# Swapping side chains on a nanobody against a NUDIX hydrolase

The starting design was a 118-residue nanobody, modelled against a NUDIX hydrolase from Burkholderiaceae. Its framework and CDR3 loop lay against a target helix and neighbouring strand, while CDR2 reached further along that strand.

Target sequence: MKDRATAVCWKGNQILLVAKVRSKWSLPGGKPERGEQMVDAAIREVQEETRLVIKRPRLACLFVDPRAAHHVFEVDVHLNAVAKPSNEIKHCLWVMPDQISTLRTSSGTREIIELVARMRRSSPPAS

Starting nanobody: EVQLVESGGGLVQPGGSLRLSCAASGYTSSIYVIGWYRQAPGKGREFVAAILWDGRTFYADSVKGRFTISRDNSKNTVYLQMNSLRAEDTAVYYCAAYVRRGGYDVYWGQGTQVTVSS

The two are predicted to dock like this:
Amino acid sequence: MKDRATAVCWKGNQILLVAKVRSKWSLPGGKPERGEQMVDAAIREVQEETRLVIKRPRLACLFVDPRAAHHVFEVDVHLNAVAKPSNEIKHCLWVMPDQISTLRTSSGTREIIELVARMRRSSPPAS
Amino acid sequence: EVQLVESGGGLVQPGGSLRLSCAASGYTSSIYVIGWYRQAPGKGREFVAAILWDGRTFYADSVKGRFTISRDNSKNTVYLQMNSLRAEDTAVYYCAAYVRRGGYDVYWGQGTQVTVSS
Repeated sequence: MKDRATAVCWKGNQILLVAKVRSKWSLPGGKPERGEQMVDAAIREVQEETRLVIKRPRLACLFVDPRAAHHVFEVDVHLNAVAKPSNEIKHCLWVMPDQISTLRTSSGTREIIELVARMRRSSPPAS
Repeated sequence: EVQLVESGGGLVQPGGSLRLSCAASGYTSSIYVIGWYRQAPGKGREFVAAILWDGRTFYADSVKGRFTISRDNSKNTVYLQMNSLRAEDTAVYYCAAYVRRGGYDVYWGQGTQVTVSS
């Protein structure tokens, strides 16, 4: 099982998705380079794939599927942020989490988004 | 459904230690990850540590080497041993259980306060 850095970039209530040519939509991310911290991998992958510079994303959760342990980071970006497809990425899309079912995505991508959106909407109750 | 009860929080001096417990009950056989999160006043929720059903553990960089997550399956309880505590560790600590049962759910405990102050 491999580790991946996966980023949920929020522009208001929308999240950033990326796609290669003729591929399913996914969250920005990838494997860390040798010696790279997972948070730094998330920052680098977002920049390489979308040209967005994100600062101090926080680790939101760990999501495990049969192929990978996803270190899922989240960060808020400015409402005027513009993602530009770069590297192997051909398309960028900002989408509301509840619209994910209308897109071709892996089940893992949908589950990660549902988890993060649910956690963002719910604060643990203060006693 | 799953219920989680945290305990073990308190006031401690810098450099001290605390052990948090998260006792799970209900439909616990469907839990695949239990994790600890923390939230300081005026700040967002922060991941601290997690333990998977297969025993693998994961830590936020800010706590690696100081905190240890462990599990006692006979008691359905997960522990967070916190050593070398610092002022920036002050927060309400929550455990969360990630459940997969025909869908996806997260259950939260009520939280336990940890205060690191001289």

Numbering runs sequentially along each chain, and every swap was in the nanobody. Its Tyr37, Tyr98, Tyr104 and Trp108 covered a greasy patch formed by the target's Cys61, Leu115 and Met119. Its Arg100 and Asp105 made salt bridges to the target's Glu111 and Arg118. All structures and outcomes here are predictions from modelled interfaces, not measurements.

## Step 1: leucine 52 to proline

Changing CDR2's leucine 52 to proline made the modelled interaction much stronger. Both side chains rested on the target's Val64, so the gain may have come from a stiffer loop adjusting the fit. Elsewhere, the binder's Tyr37 gained a hydrogen bond to the backbone of target Ala60, and its Tyr104 engaged target Glu114. This became the best design so far.

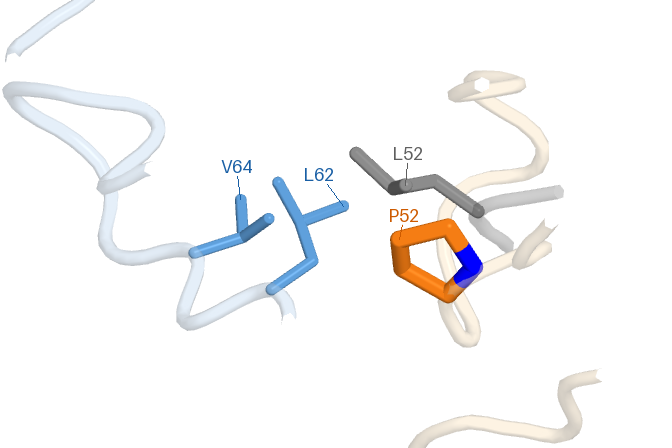
Leucine 52 to proline beside target Leu62 and Val64, with the old side chain gray, the new one orange and the target blue. Throughout, dashed lines are the polar contacts of just the one model drawn; only those that persist from model to model count as bonds in the text.

## Step 2: arginine 56 to tryptophan

Predicted affinity fell sharply when arginine 56, also in CDR2, became tryptophan. Arginine had leaned on the target's Met1, and the variant could not be placed reliably. A bulky, uncharged ring may suit this spot poorly. Arginine stayed.

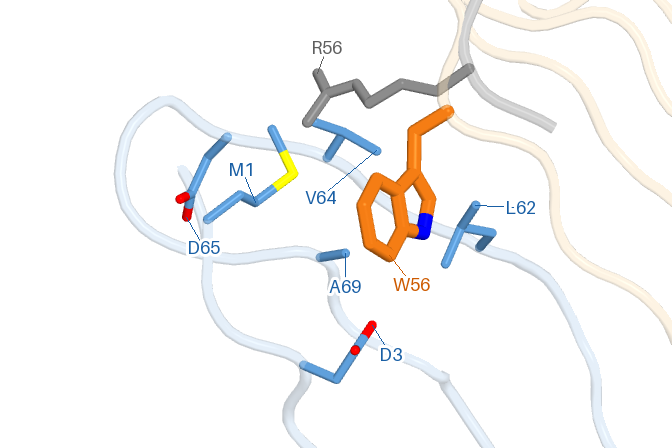
Arginine 56 to tryptophan near target Met1, Asp3 and Asp65.

## Step 3: aspartate 105 to valine

Swapping CDR3's aspartate 105 to valine was predicted to be harmful. Aspartate had paired with the target's Arg118, whereas valine found no lasting partner, and the binder's Val106 also left that arginine. Losing the charge pair was the likely cost, and aspartate was kept.

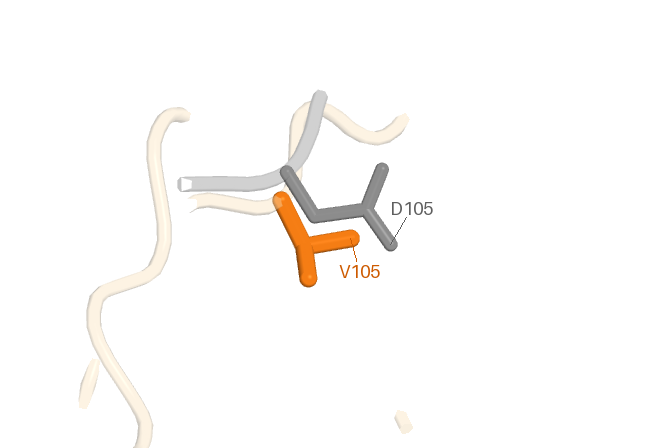
Aspartate 105 to valine, with the old binder laid onto the new pose and no target residue near enough to draw.

## Step 4: phenylalanine 58 to tyrosine

With phenylalanine 58 changed to tyrosine in CDR2, the design was less likely to bind, by the model. Both rings covered the target's Leu62, Val64 and Ala69, though binder Val106 lost touch with target Arg118. The added hydroxyl may have been unwelcome among nonpolar neighbours. The swap was dropped.

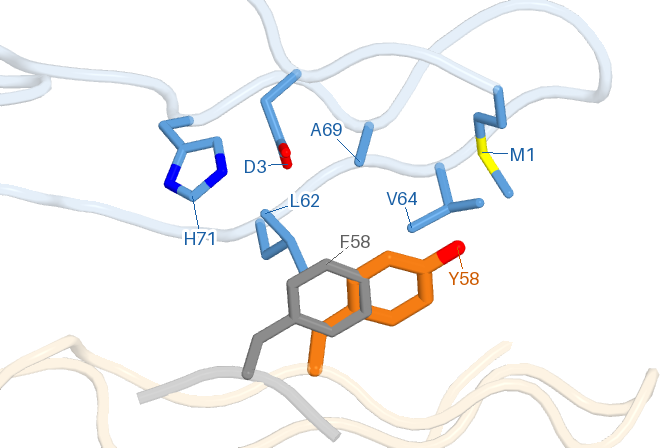
Phenylalanine 58 to tyrosine among target Leu62, Val64 and Ala69.

## Step 5: tyrosine 104 to arginine and valine 106 to lysine

Two CDR3 swaps together, tyrosine 104 to arginine and valine 106 to lysine, were expected to reduce affinity greatly. Tyrosine had hydrogen-bonded to the target's Glu111 and Glu114, and valine had sat against its Arg118 and Met119. The variant had no trustworthy pose. Added positive charge near Arg118 might explain this, but neither swap could be blamed alone, and neither was kept.

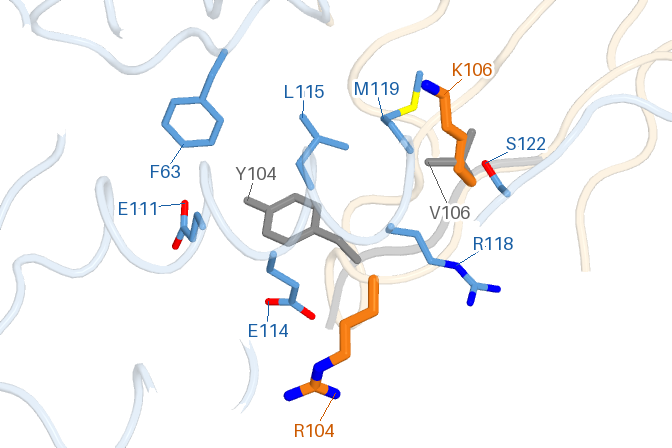
Tyrosine 104 to arginine and valine 106 to lysine, laid onto the earlier pose near target Glu111, Glu114, Arg118 and Met119.

## Step 6: phenylalanine 58 to methionine

The modelled interaction weakened on changing phenylalanine 58 to methionine. The flexible chain held the target's Leu62 and Ala69 but traded Val64 for His71. Even with a new salt bridge from binder Arg56 to target Asp3, it apparently could not replace the flat ring, and was discarded.

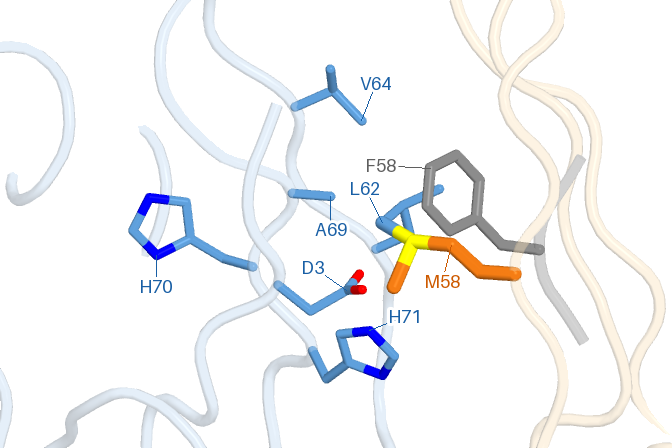
Methionine replacing phenylalanine 58 near target Leu62, Ala69 and His71.

## Step 7: phenylalanine 58 to leucine

Predicted affinity also fell with phenylalanine 58 to leucine. Leucine reached the target's Leu62 and His71 but gave up Val64 and Ala69. As with tyrosine and methionine, binder Val106 came off target Arg118, hinting that this position influenced the wider fit. Phenylalanine remained.

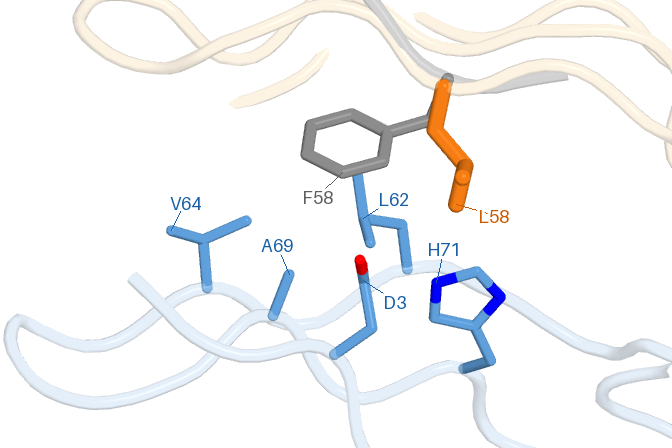
Leucine replacing phenylalanine 58 near target Leu62, Val64 and His71.

## Step 8: glycine 103 to proline

Glycine 103 to proline, in CDR3, was predicted to be harmless but no real help. Either residue only grazed the target's Glu114, so little was at stake. Glycine was retained.

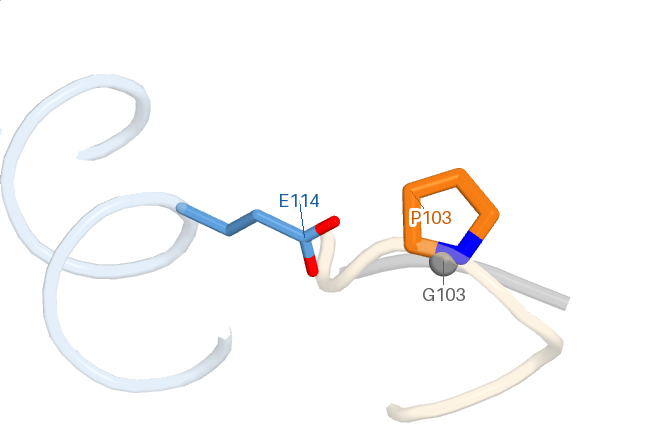
Glycine 103 to proline beside target Glu114.

## Step 9: tyrosine 98 to phenylalanine

Predicted affinity rose when CDR3's tyrosine 98 became phenylalanine. The ring still lay on the target's Cys61, Leu115 and Met119, a nonpolar patch that probably preferred it without a hydroxyl. The binder's Arg56 gained a salt bridge to target Asp3, while its Tyr104 lost hydrogen bonds to target Glu111 and Glu114. This was now the best design so far.

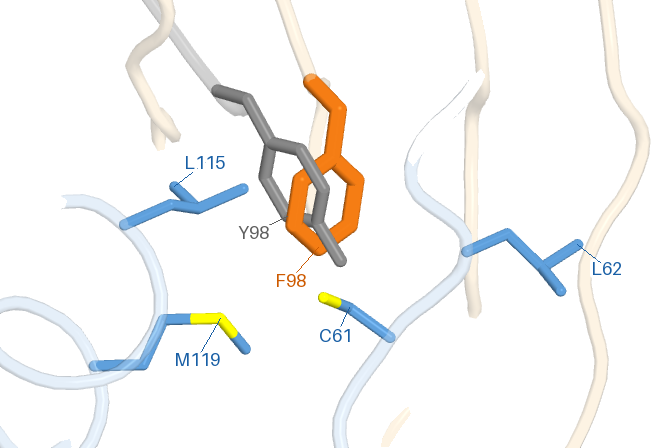
Tyrosine 98 to phenylalanine against target Cys61, Leu115 and Met119.

## Step 10: tyrosine 32 to arginine

In CDR1, tyrosine 32 to arginine was expected to enhance affinity. Tyrosine had touched the target's Phe63 and Val64, yet arginine made no consistent contact, so the benefit was probably indirect. The binder's Arg100 formed a salt bridge with target Glu111, and its Tyr104 moved from Glu111 onto target Leu115. The swap was carried forward.

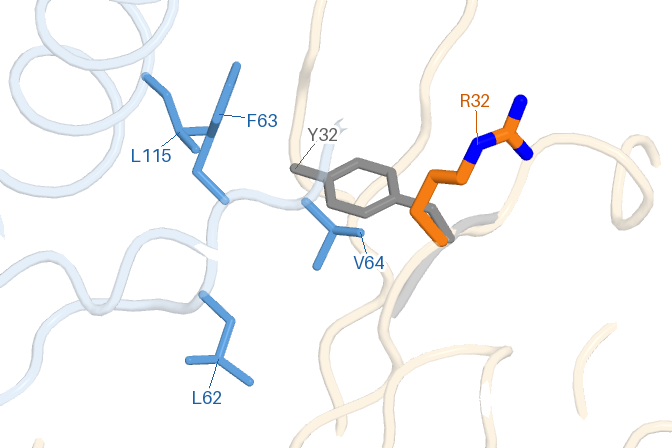
Tyrosine 32 to arginine near target Phe63 and Val64.

## Step 11: valine 106 to alanine

Trimming valine 106 to alanine left predicted affinity about level. Valine had rested on the target's Leu115, which alanine scarcely reached, suggesting that this contact mattered little. Valine stayed.

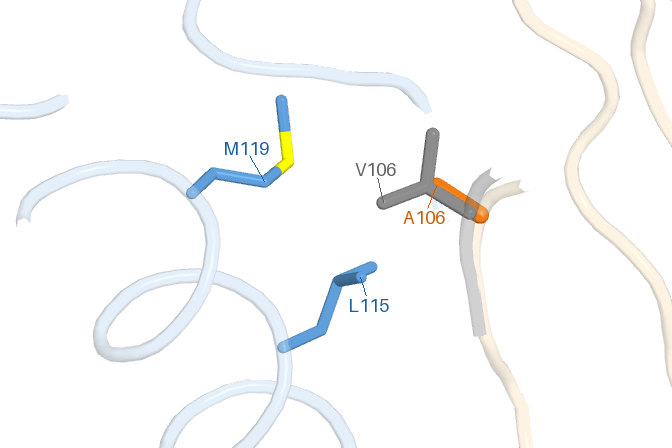
Valine 106 to alanine near target Leu115 and Met119.

## Step 12: phenylalanine 98 to isoleucine

Phenylalanine 98 to isoleucine weakened the modelled interaction. Isoleucine kept the target's Leu115 but lost Cys61 and Met119. Although just as greasy, it seemed too short to span the patch, and was not adopted.

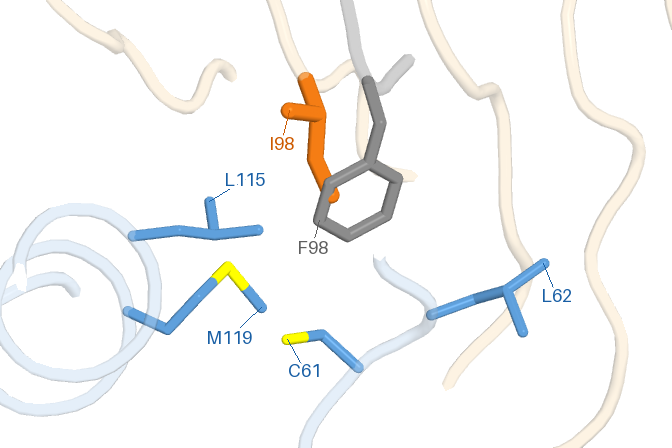
Phenylalanine 98 to isoleucine beside target Cys61, Leu115 and Met119.

## Step 13: tyrosine 104 to phenylalanine

Changing tyrosine 104 to phenylalanine was predicted to be very harmful. By now the tyrosine was hydrogen-bonding to the backbone of the target's Leu62 and Val64 while lying against Phe63 and Leu115. Phenylalanine kept Phe63 but shifted from Leu115 to Glu111 and could make neither bond. The hydroxyl appeared to be an anchor, and tyrosine stayed.

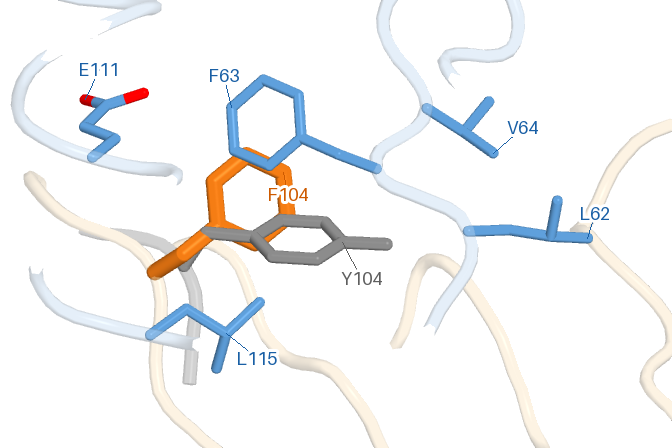
Tyrosine 104 to phenylalanine near target Leu62, Phe63 and Val64.

## Step 14: isoleucine 34 to methionine and proline 52 to leucine

Pairing isoleucine 34 to methionine in CDR1 with proline 52 to leucine made the design more likely to bind, by the model. Neither residue at 34 held a contact with the target. Proline had pressed on the target's Leu62, whereas the restored leucine only brushed Leu62 and Ala69. These contacts did not explain the gain, and neither swap could be credited alone. Both entered the best design so far.

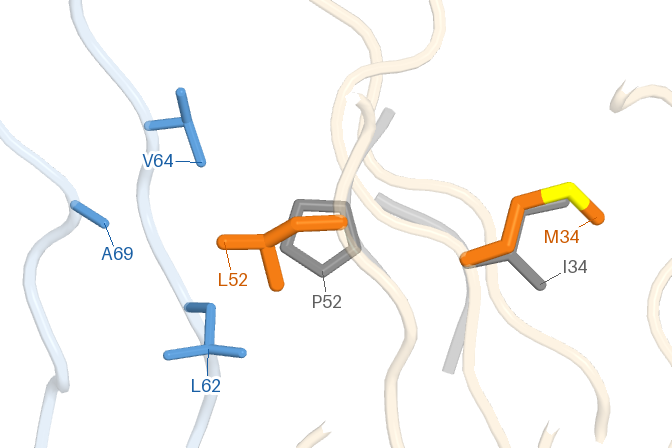
Proline 52 to leucine, made with isoleucine 34 to methionine, near target Leu62, Val64 and Ala69.

## Step 15: tyrosine 104 to leucine

Predicted affinity dropped steeply with tyrosine 104 to leucine. Leucine preserved the packing on the target's Phe63 and Leu115 but, like phenylalanine, lacked the hydrogen bonds to Leu62 and Val64. Packing alone seemed insufficient, and the swap was set aside.

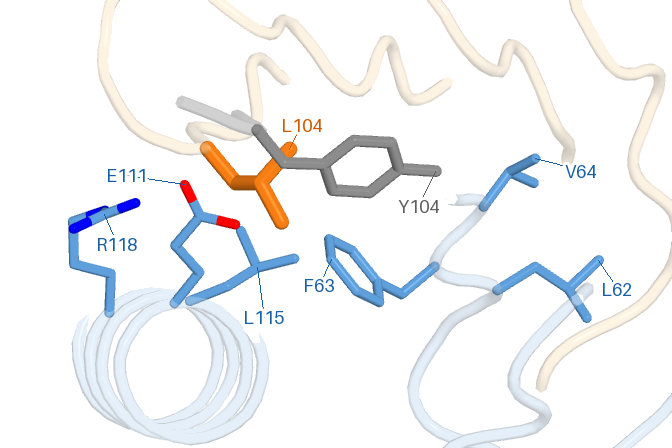
Tyrosine 104 to leucine among target Leu62, Phe63, Val64 and Leu115.

## Step 16: arginine 56 to tyrosine

Arginine 56 to tyrosine was expected to reduce affinity severely. Arginine had formed a salt bridge with the target's Asp3, and the variant's placement was uncertain. With tryptophan faring similarly, a flexible, positive side chain seemed preferable to an aromatic one. Arginine remained.

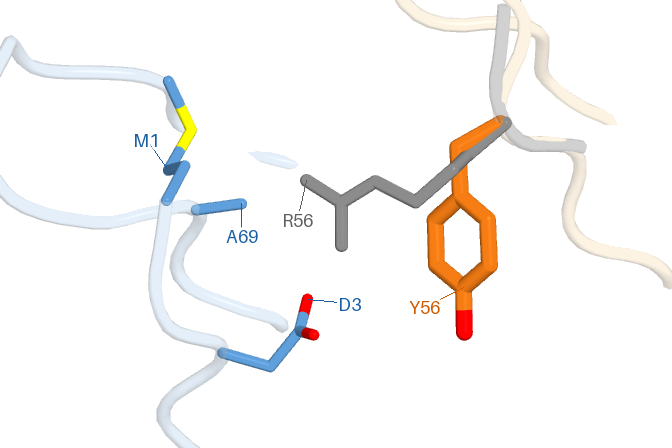
Arginine 56 to tyrosine, laid onto the earlier pose near target Met1, Asp3 and Ala69.

## Step 17: glycine 103 to proline

Tried on the updated design, glycine 103 to proline again left the modelled interaction essentially unchanged. Both residues merely skimmed the target, this time at Glu111, and glycine was kept.

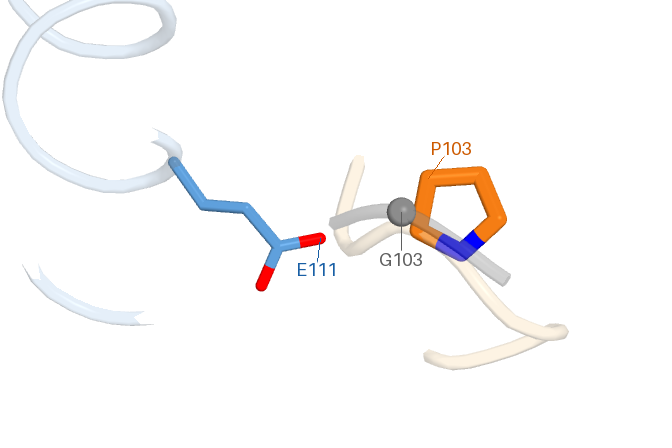
Glycine 103 to proline beside target Glu111.

## Step 18: phenylalanine 98 to isoleucine

Repeated in this background, phenylalanine 98 to isoleucine made the design far less likely to bind, by the model. The target's Cys61 and Met119 were again lost, and binder Tyr104 also gave up its hydrogen bond to target Leu62, perhaps explaining the steeper fall. Phenylalanine stayed.

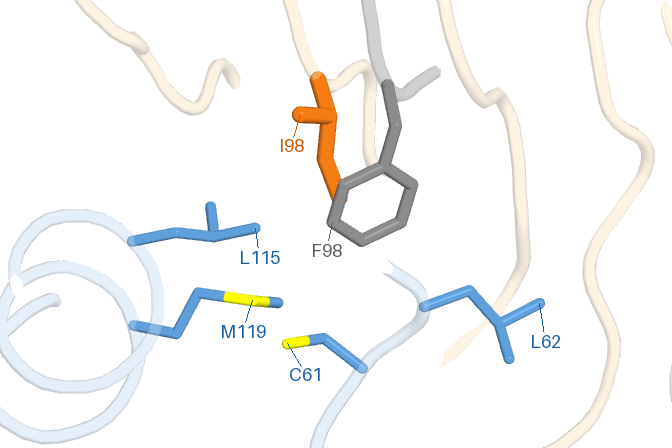
Isoleucine replacing phenylalanine 98 near target Cys61, Leu62, Leu115 and Met119.

## What this target wants

The best design overall came from step 14. It carried Arg32, Met34 and Phe98, with position 52 back at leucine. Its interface was confidently modelled, and its predicted affinity was far above that of the start.

Final nanobody: EVQLVESGGGLVQPGGSLRLSCAASGYTSSIRVMGWYRQAPGKGREFVAAILWDGRTFYADSVKGRFTISRDNSKNTVYLQMNSLRAEDTAVYYCAAFVRRGGYDVYWGQGTQVTVSS

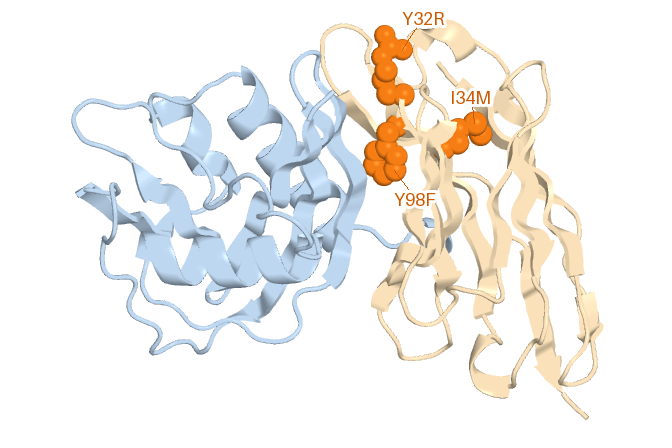
The final complex, with the target pale blue, the binder pale orange and side chains that differ from the start as orange spheres.

The predictions favor a nonpolar core with well-placed polar anchors. In the binder, that means phenylalanine at 98 spanning the target's Cys61, Leu115 and Met119, phenylalanine at 58 on target Leu62, and tyrosine at 104 bonding to the target's backbone at Leu62 and Val64. Around them, the binder's Arg56, Arg100 and Asp105 pair with the target's Asp3, Glu111 and Arg118. Framework residues Tyr37, Arg45, Phe47 and Trp108 add support, though they, like Arg100, were never varied.

The predictions also favor arginine over tyrosine at 32, and tolerate proline at 103 or alanine at 106. They argue against aromatic rings at 56, trading the ring at 58 or 98 for an aliphatic chain, adding a hydroxyl to either ring, and removing the hydroxyl at 104 or the negative charge at 105.